The target was subunit H of the archaeal ATP synthase. Its binding site ran along a long helix, through a largely hydrophobic loop and onto a short helix near the C-terminus.

The target sequence: MIDEHDFVEEIARVKQAEAEKEKIIFGAKKDAEKILSNASADAKSINEKAMDSAKKAEDSVLEKIRRETEAEEKKILSNAKKEAEKILSMPVPRSAVKKIVQEFGV

The starting design, a three-helix minibinder of 88 residues: GAIKFAKNVVKNFIKGLVELALSGLTIKEVIDKAQELLKNARKELFKELEKQVKKGGKESAKNIKAIKKQLKLLLKFLKKFIKILIHS

Modelled complex:
Amino acid sequence: MIDEHDFVEEIARVKQAEAEKEKIIFGAKKDAEKILSNASADAKSINEKAMDSAKKAEDSVLEKIRRETEAEEKKILSNAKKEAEKILSMPVPRSAVKKIVQEFGV
Amino acid sequence: GAIKFAKNVVKNFIKGLVELALSGLTIKEVIDKAQELLKNARKELFKELEKQVKKGGKESAKNIKAIKKQLKLLLKFLKKFIKILIHS
């Protein structure tokens, strides 16, 4: 009777320990899945931000060069228009042709 | 390569300016046509510049620097051309 009672109690403790082990393993698995899911989402977010930043930097470089070039062109033509106002309808002078050919090459 | 292309764009622009000077046109007509030549040359250089910026890397950085230099040369030659037209 006493030995039989101790045996039954030991079987019950083993079953309870097995159930607790399964519960711990399941929880750890769920935690691991959550960690991996969060890490995957974070990696995707970082990559998307990096790609967006690179595109914005590319567009900024191009726009700066475009703006600077167009501003200088506009300045050159505006100054030419002011200085040339009296002579715009005149043909290109022969002296200008000679100098352009000489300085700009053949 | 990208640098040779950009230098050719500038070379052709300069040849176009010389041809305009020899054309017998008025100063206004020559300036208007020179502006059109500049617009076309700038457009071609900017297409190549955009390509290099998107490509990226060390070789592209070198090419971008060279193309920027050619854009500056276009403007320098235009300015000198106009100065000679007006002051001669």

Every structure and every statement about binding here came from computational prediction, not from measurement. Each step made one or more substitutions in the template, meaning the best design so far, and was judged against it. Residues belong to the binder unless marked as the target's.

Step 1 was K28R+L38E+F77Y. In helix 2, K28 lay against target L88 and shared a backbone hydrogen bond with it, while L38 touched target E73. F77, in helix 3, met target F104. The combination was predicted to be strongly deleterious, and no reliable complex emerged. A glutamate beside target E73 could have been repelled, but the three substitutions were not separated.

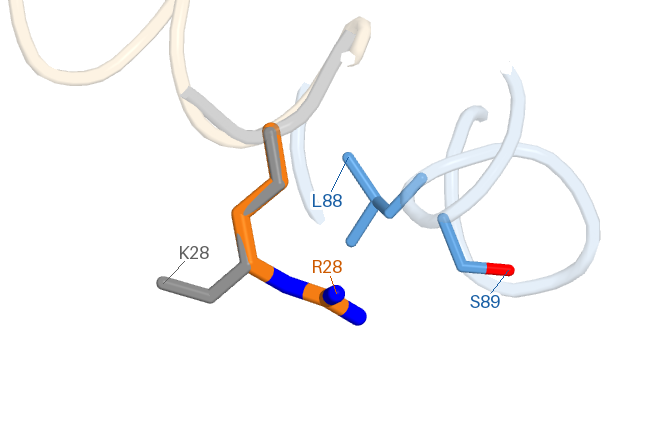
K28R near target L88 and S89, with the old side chain in gray, the new one in orange and target residues in blue. Throughout, dashed lines are the polar contacts of just the one model drawn; the description keeps to bonds found in a majority of the models.

Step 2 was L38F+F46Q+F81Y. L38 adjoined target E73, F46 in helix 2 covered target L62, I65 and R66, and F81 in helix 3 rested on target I100 and F104. This design was expected to bind far more weakly and could not be placed with confidence. Adding polar groups to two largely hydrophobic contacts may have been costly.

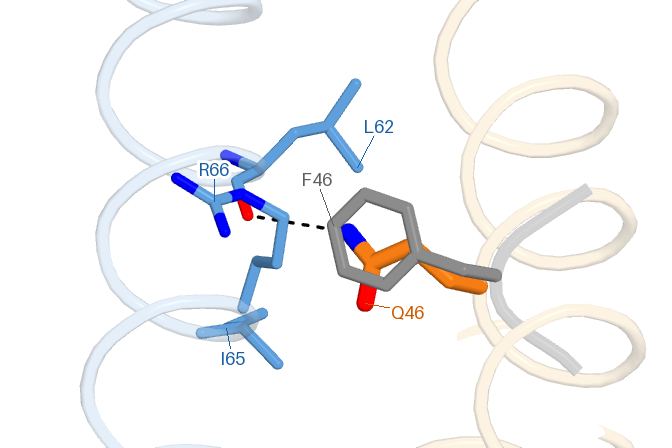
F46Q with target L62, I65 and R66.

Step 3 made K28F+E50V+K79I+I84L. K28 contacted target L88, and E50 in helix 2 touched target L62. In helix 3, K79 met target I76, and I84 sat among target A96, K99 and I100. The result was far inferior by the score, with no trustworthy binding mode. Making the surface more hydrophobic had evidently not been enough, though the cause remained unclear.

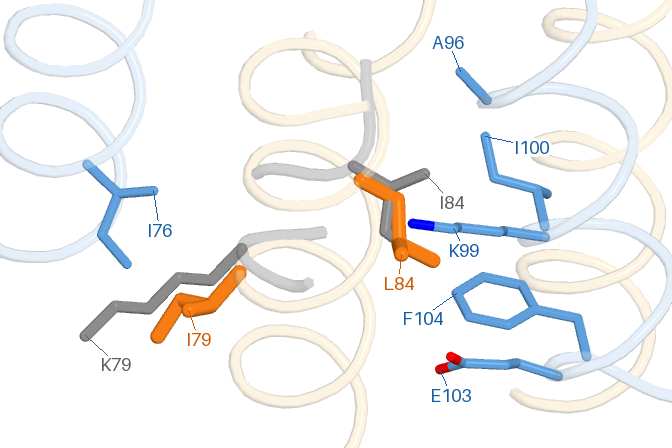
I84L and K79I with target I76, A96, K99, I100, E103 and F104.

Step 4 made L25G+F46L+F77K. L25, in the loop between helices 1 and 2, formed a backbone hydrogen bond with target V92. F46 covered target L62, I65 and R66, and F77 touched target F104. The set was predicted to be beneficial and became the template. G25 kept the hydrogen bond, L46 retained only target R66, and K77 still reached target F104. Nearby, K39 came against target E73, and R42 traded its salt bridges with target E70 and E73 for hydrogen bonds to target T69 and the backbone of target R66. Glycine can adopt backbone angles that strain other residues, so it may have eased the loop, but this step alone could not assign the credit.

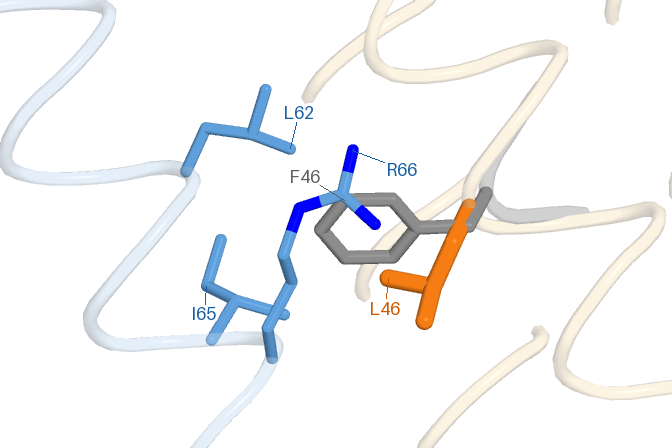
F46L with target L62, I65 and R66.

Step 5 tested L22K in helix 1, where the leucine nestled against target V97 and V101. It was predicted to diminish binding sharply. The lysine only grazed the two valines, and a salt bridge regained between R42 and target E73 did not compensate. This nonpolar patch probably needed a hydrophobic partner, having nothing to offer a charged amine.

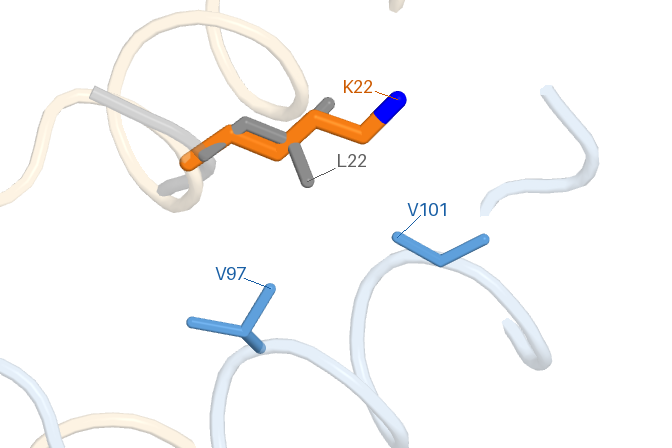
L22K with target V97 and V101.

Step 6 combined G25M+R42A+K80A+I84A. G25 was hydrogen bonded to target V92, and R42 engaged target R66, T69 and E70. K80, in helix 3, paired with target E103 and touched target F104, while I84 met target A96, K99 and I100. These changes were expected to hurt badly, and the binder's position became uncertain. The alanines removed both polar and hydrophobic contacts just as the loop lost its glycine, and any of these losses could have mattered.

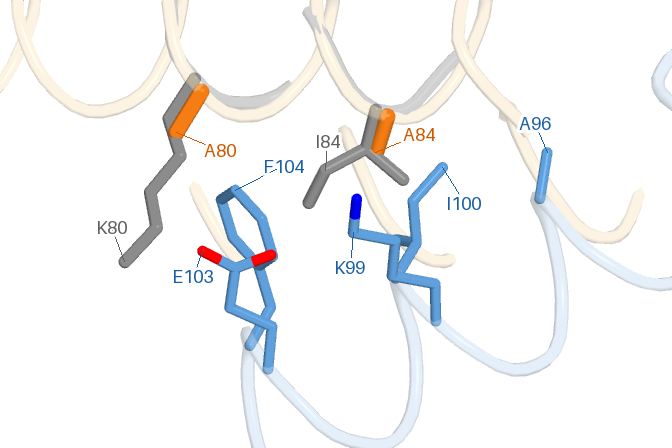
I84A and K80A with target A96, K99, I100, E103 and F104.

Step 7 tested F81Y alone, at the ring resting on target I100 and F104. The variant was predicted to bind more weakly. Tyrosine kept both contacts, and R42 again paired with target E73, so the contacts did not explain the decline. One possibility is that the added hydroxyl lost water without finding a hydrogen-bond partner.

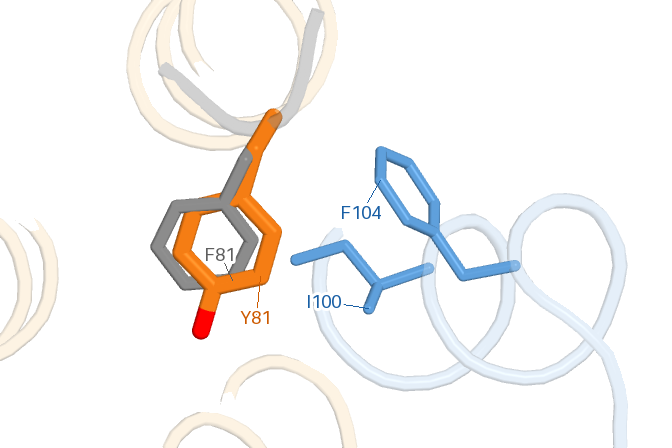
F81Y with target I100 and F104.

Step 8 was G25V+L38N+K68F. G25 bonded to the backbone of target V92, L38 touched target E73, and K68 in helix 3 lay along target I65. The design was inferior by the score. V25 and F68 preserved the old contacts, but N38 only brushed target E73. K39 lost its contact there, and R42 exchanged its hydrogen bonds for a salt bridge to that glutamate, while I82 reached target L77. A branched residue in the loop or the looser fit around target E73 might have been responsible.

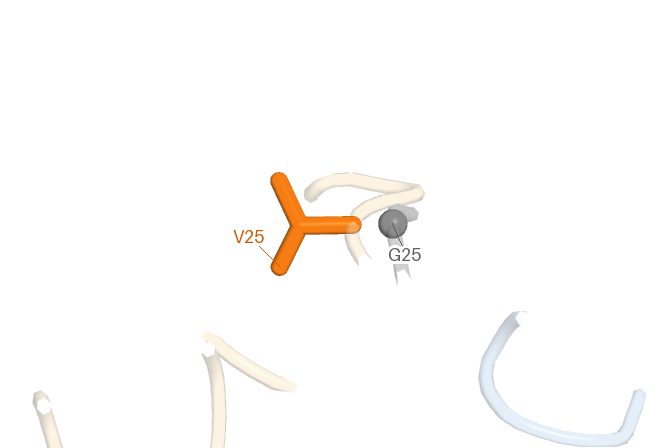
G25V, with no target residue close enough to be drawn.

Step 9 introduced T26V+L38Y+L49V+S88Y. T26 in the loop touched target S89 and M90, L38 met target E73, L49 in helix 2 met target L62 and I65, and the terminal S88 lay by target S95 and A96. The prediction was strongly deleterious, and no dependable complex was found. Bulky tyrosines may have crowded the interface, or the shorter valine at 49 may have left a gap.

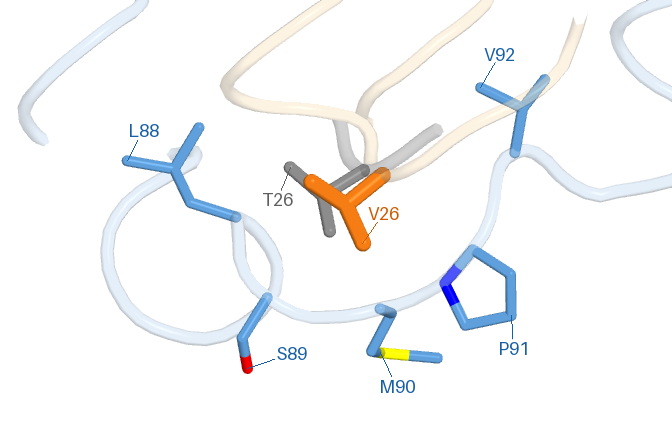
T26V with target L88, S89, M90, P91 and V92.

Step 10 tested D32R in helix 2, where the aspartate made only glancing contact with target K81. It was predicted to diminish binding greatly, leaving the arrangement of the chains unresolved. Reversing the charge beside a lysine probably turned attraction into repulsion. Electrostatics can matter even where side chains scarcely meet.

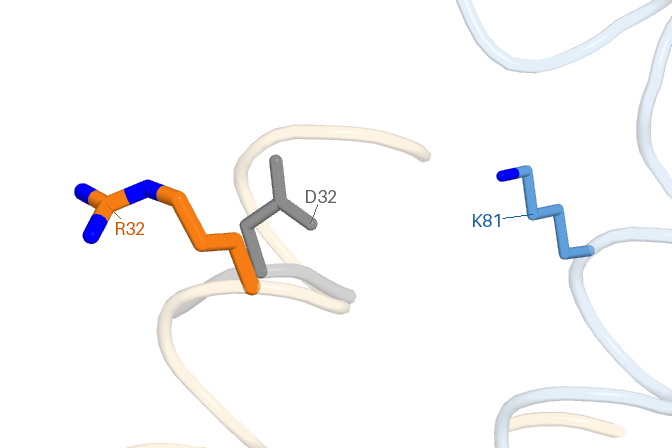
D32R with target K81.

Step 11 tested G25L, restoring the original residue at the loop's hydrogen bond to target V92. This was expected to hurt severely. The hydrogen bond survived, and R42 regained its salt bridge with target E73, so no lost contact accounted for the result. The likelier reason was a preference for glycine in the loop's own conformation. That reading fitted the methionine and valine variants too, and suggested that L25G had contributed in step 4.

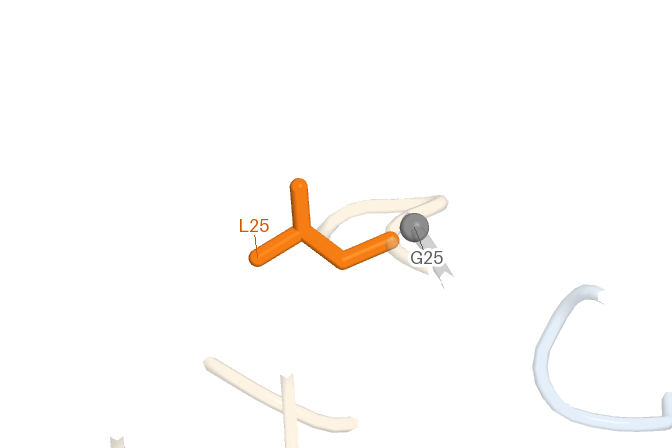
G25L, with no target residue near enough to be drawn.

Step 12 made V30Y+I31V+R42M, all in helix 2. V30 touched target V92, I31 skimmed target L77 and L88, and R42 engaged target R66, T69 and E70. The set was predicted to be deleterious. Y30 still met target V92, V31 skimmed only target L77, and M42 lay against target T69 and E70 without arginine's hydrogen bonds. The salt bridge from K80 to target E103 also went, as did the contacts of I27 with target P93 and S88 with target S95. The lost polar interactions were a plausible cause.

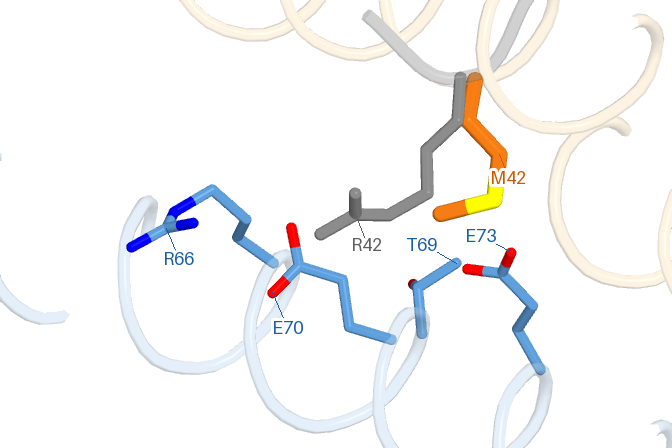
R42M with target R66, T69, E70 and E73.

Step 13 made L38G+R42L+L46Q+K80Q. L38, R42 and L46 lined the target's long helix from E73 back to R66, and K80 paired with target E103. The design was predicted to bind much more weakly, and its placement was unreliable. It had given up two positive charges near target glutamates and put glycine inside a helix, either of which could have done harm.

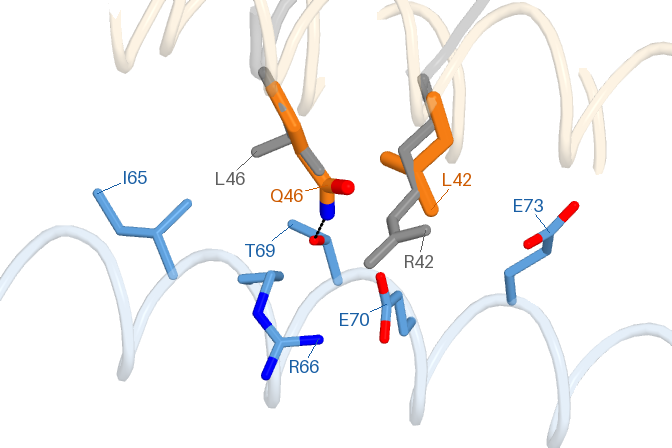
R42L and L46Q with target I65, R66, T69, E70 and E73.

Step 14 tested H87M at the end of helix 3, where the histidine lightly touched target E83. It was expected to hurt. Methionine made no lasting contact with the target, although R42 paired with target E73. A polar residue may have suited this acidic edge better, but so faint a contact explained little.

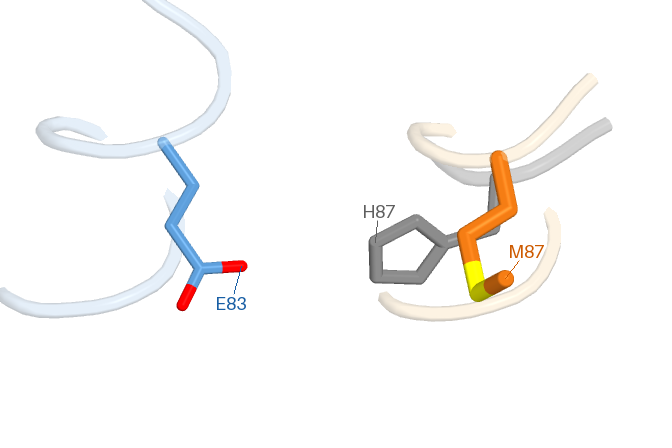
H87M with target E83.

Step 15 tested L38S, at the leucine lying against target E73. It was predicted to boost binding and was carried into the template. The serine hydrogen bonded to target E73, and K39 replaced its side-on contact with a backbone hydrogen bond to the same residue. R42 gave up its hydrogen bonds for a salt bridge there. A small hydroxyl group probably satisfied the carboxylate as leucine could not, while leaving room for its neighbours. Glutamate, phenylalanine, asparagine, tyrosine and glycine had all appeared here in inferior designs, though never alone.

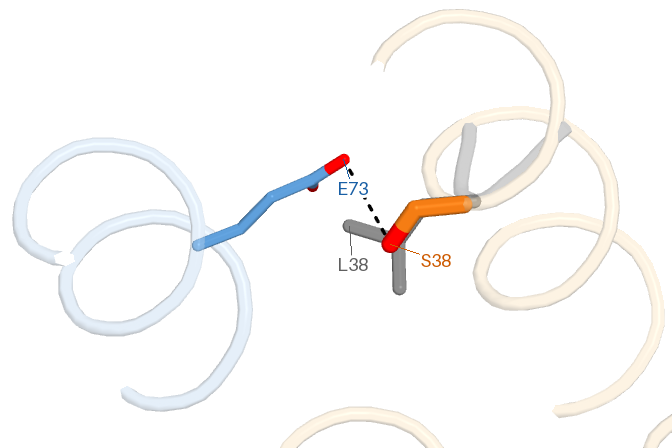
L38S with target E73.

Step 16 combined V18R+V30D+L49T+I84S. V18 in helix 1 touched target F104, V30 met target V92, L49 met target L62 and I65, and I84 met target A96, K99 and I100. The outcome was inferior by the score. R18 spread across target V101, F104 and V106, and D30 stayed on target V92, but T49 kept only target L62 and S84 only target I100. New contacts from L46 to target I65 and L85 to target I100 apparently did not offset the polar groups placed on hydrophobic surfaces.

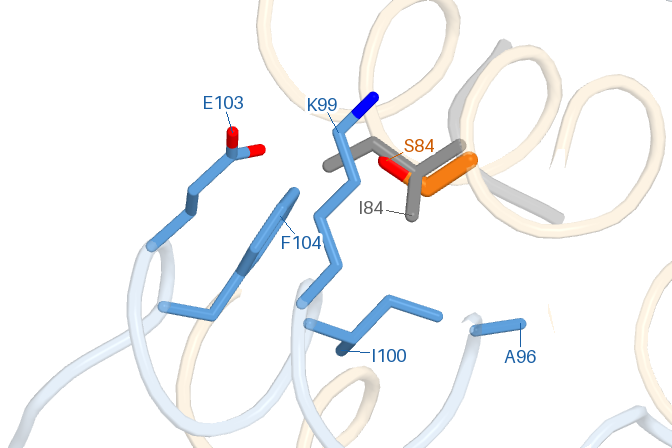
I84S with target A96, K99, I100, E103 and F104.

Step 17 was V18M+R42N+L71Q+K80V. V18 and K80 both touched target F104, and L71 in helix 3 met target T69. R42 lay along target T69 and E70 and paired with target E73. The set was predicted to be highly deleterious and gave no credible complex. As in steps 6 and 13, R42 and K80 were lost together, which made them suspects without isolating either.

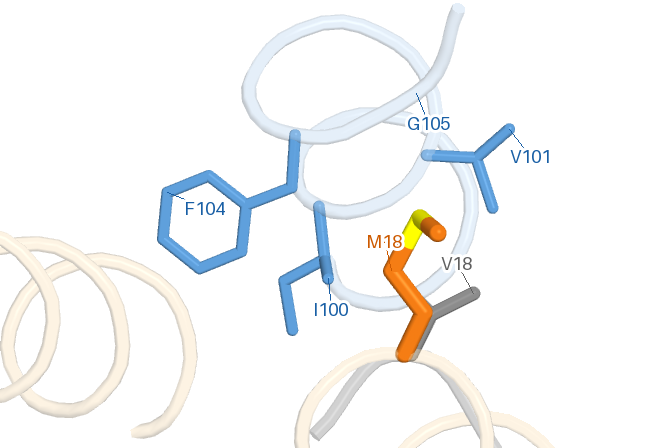
V18M with target I100, V101, F104 and G105.

Step 18 tested K83R in helix 3, at a lysine with no persistent contact to the target. It was predicted to be neutral, and the template was retained. Arginine likewise stayed clear of the target, and conserving the charge outside the interface presumably changed little.

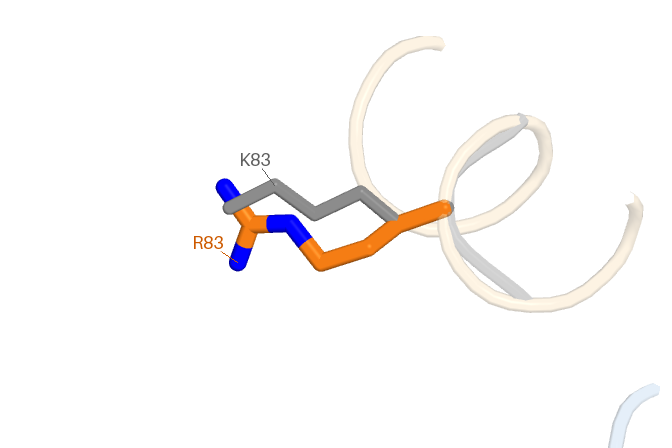
K83R, with no target residue close enough to be drawn.

Step 19 introduced I14A+K39E+S60A+I64V. I14 in helix 1 touched target F104, K39 made a backbone hydrogen bond to target E73, and S60 and I64 in helix 3 had no regular target partner. The design was superior by the score and became the template. A14 only brushed target F104, and A60 and V64 remained outside the interface. E39 kept the backbone bond despite bringing a like charge close to target E73. Q35 gained a hydrogen bond to target K81, R42 settled against target E73, and K80 against target E103. These indirect gains may have outweighed the repulsion, but no single substitution could be credited.

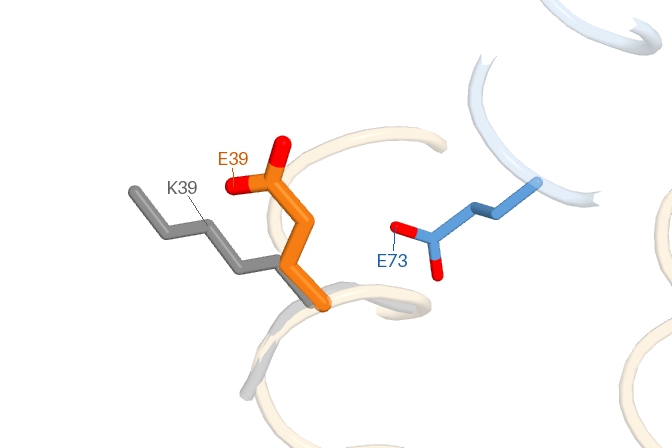
K39E with target E73.

The design from step 19 was the best overall, carrying I14A+L25G+L38S+K39E+F46L+S60A+I64V+F77K. Its interface was modelled with confidence, and it was predicted to bind far more tightly than the starting design.

The final sequence: GAIKFAKNVVKNFAKGLVELALSGGTIKEVIDKAQELSENARKELLKELEKQVKKGGKEAAKNVKAIKKQLKLLLKKLKKFIKILIHS

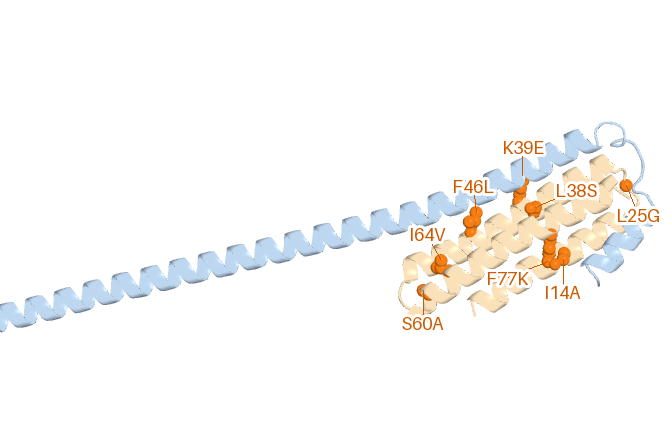
The whole final complex, with the target in pale blue, the binder in pale orange and the side chains that differ from the start as orange spheres.

The predictions favored a binder that covered the target's short helix with hydrophobic side chains, above all leucine at 22 against target V97 and V101 and phenylalanine at 81 against target I100 and F104. They favored glycine at 25, in a stretch where G25, I27 and K28 made backbone hydrogen bonds to target V92, M90 and L88. Along the target's long helix, polar partners were preferred at the charged residues: serine at 38 for target E73 and aspartate at 32 for target K81, with which it formed a salt bridge in the final model. Evidence from combined substitutions, and so less certain, also supported keeping R42 by target E73, K80 by target E103, L49 on target L62 and I65, and I84 by target A96 and I100.

The predictions disfavored a charge at 22, a side chain at 25, a positive charge at 32, a hydroxyl on the ring at 81 and methionine in place of H87. Overall, they favored nonpolar side chains on the target's hydrophobic patches, well-fitted polar ones at its charges, and a glycine in the loop that met its backbone.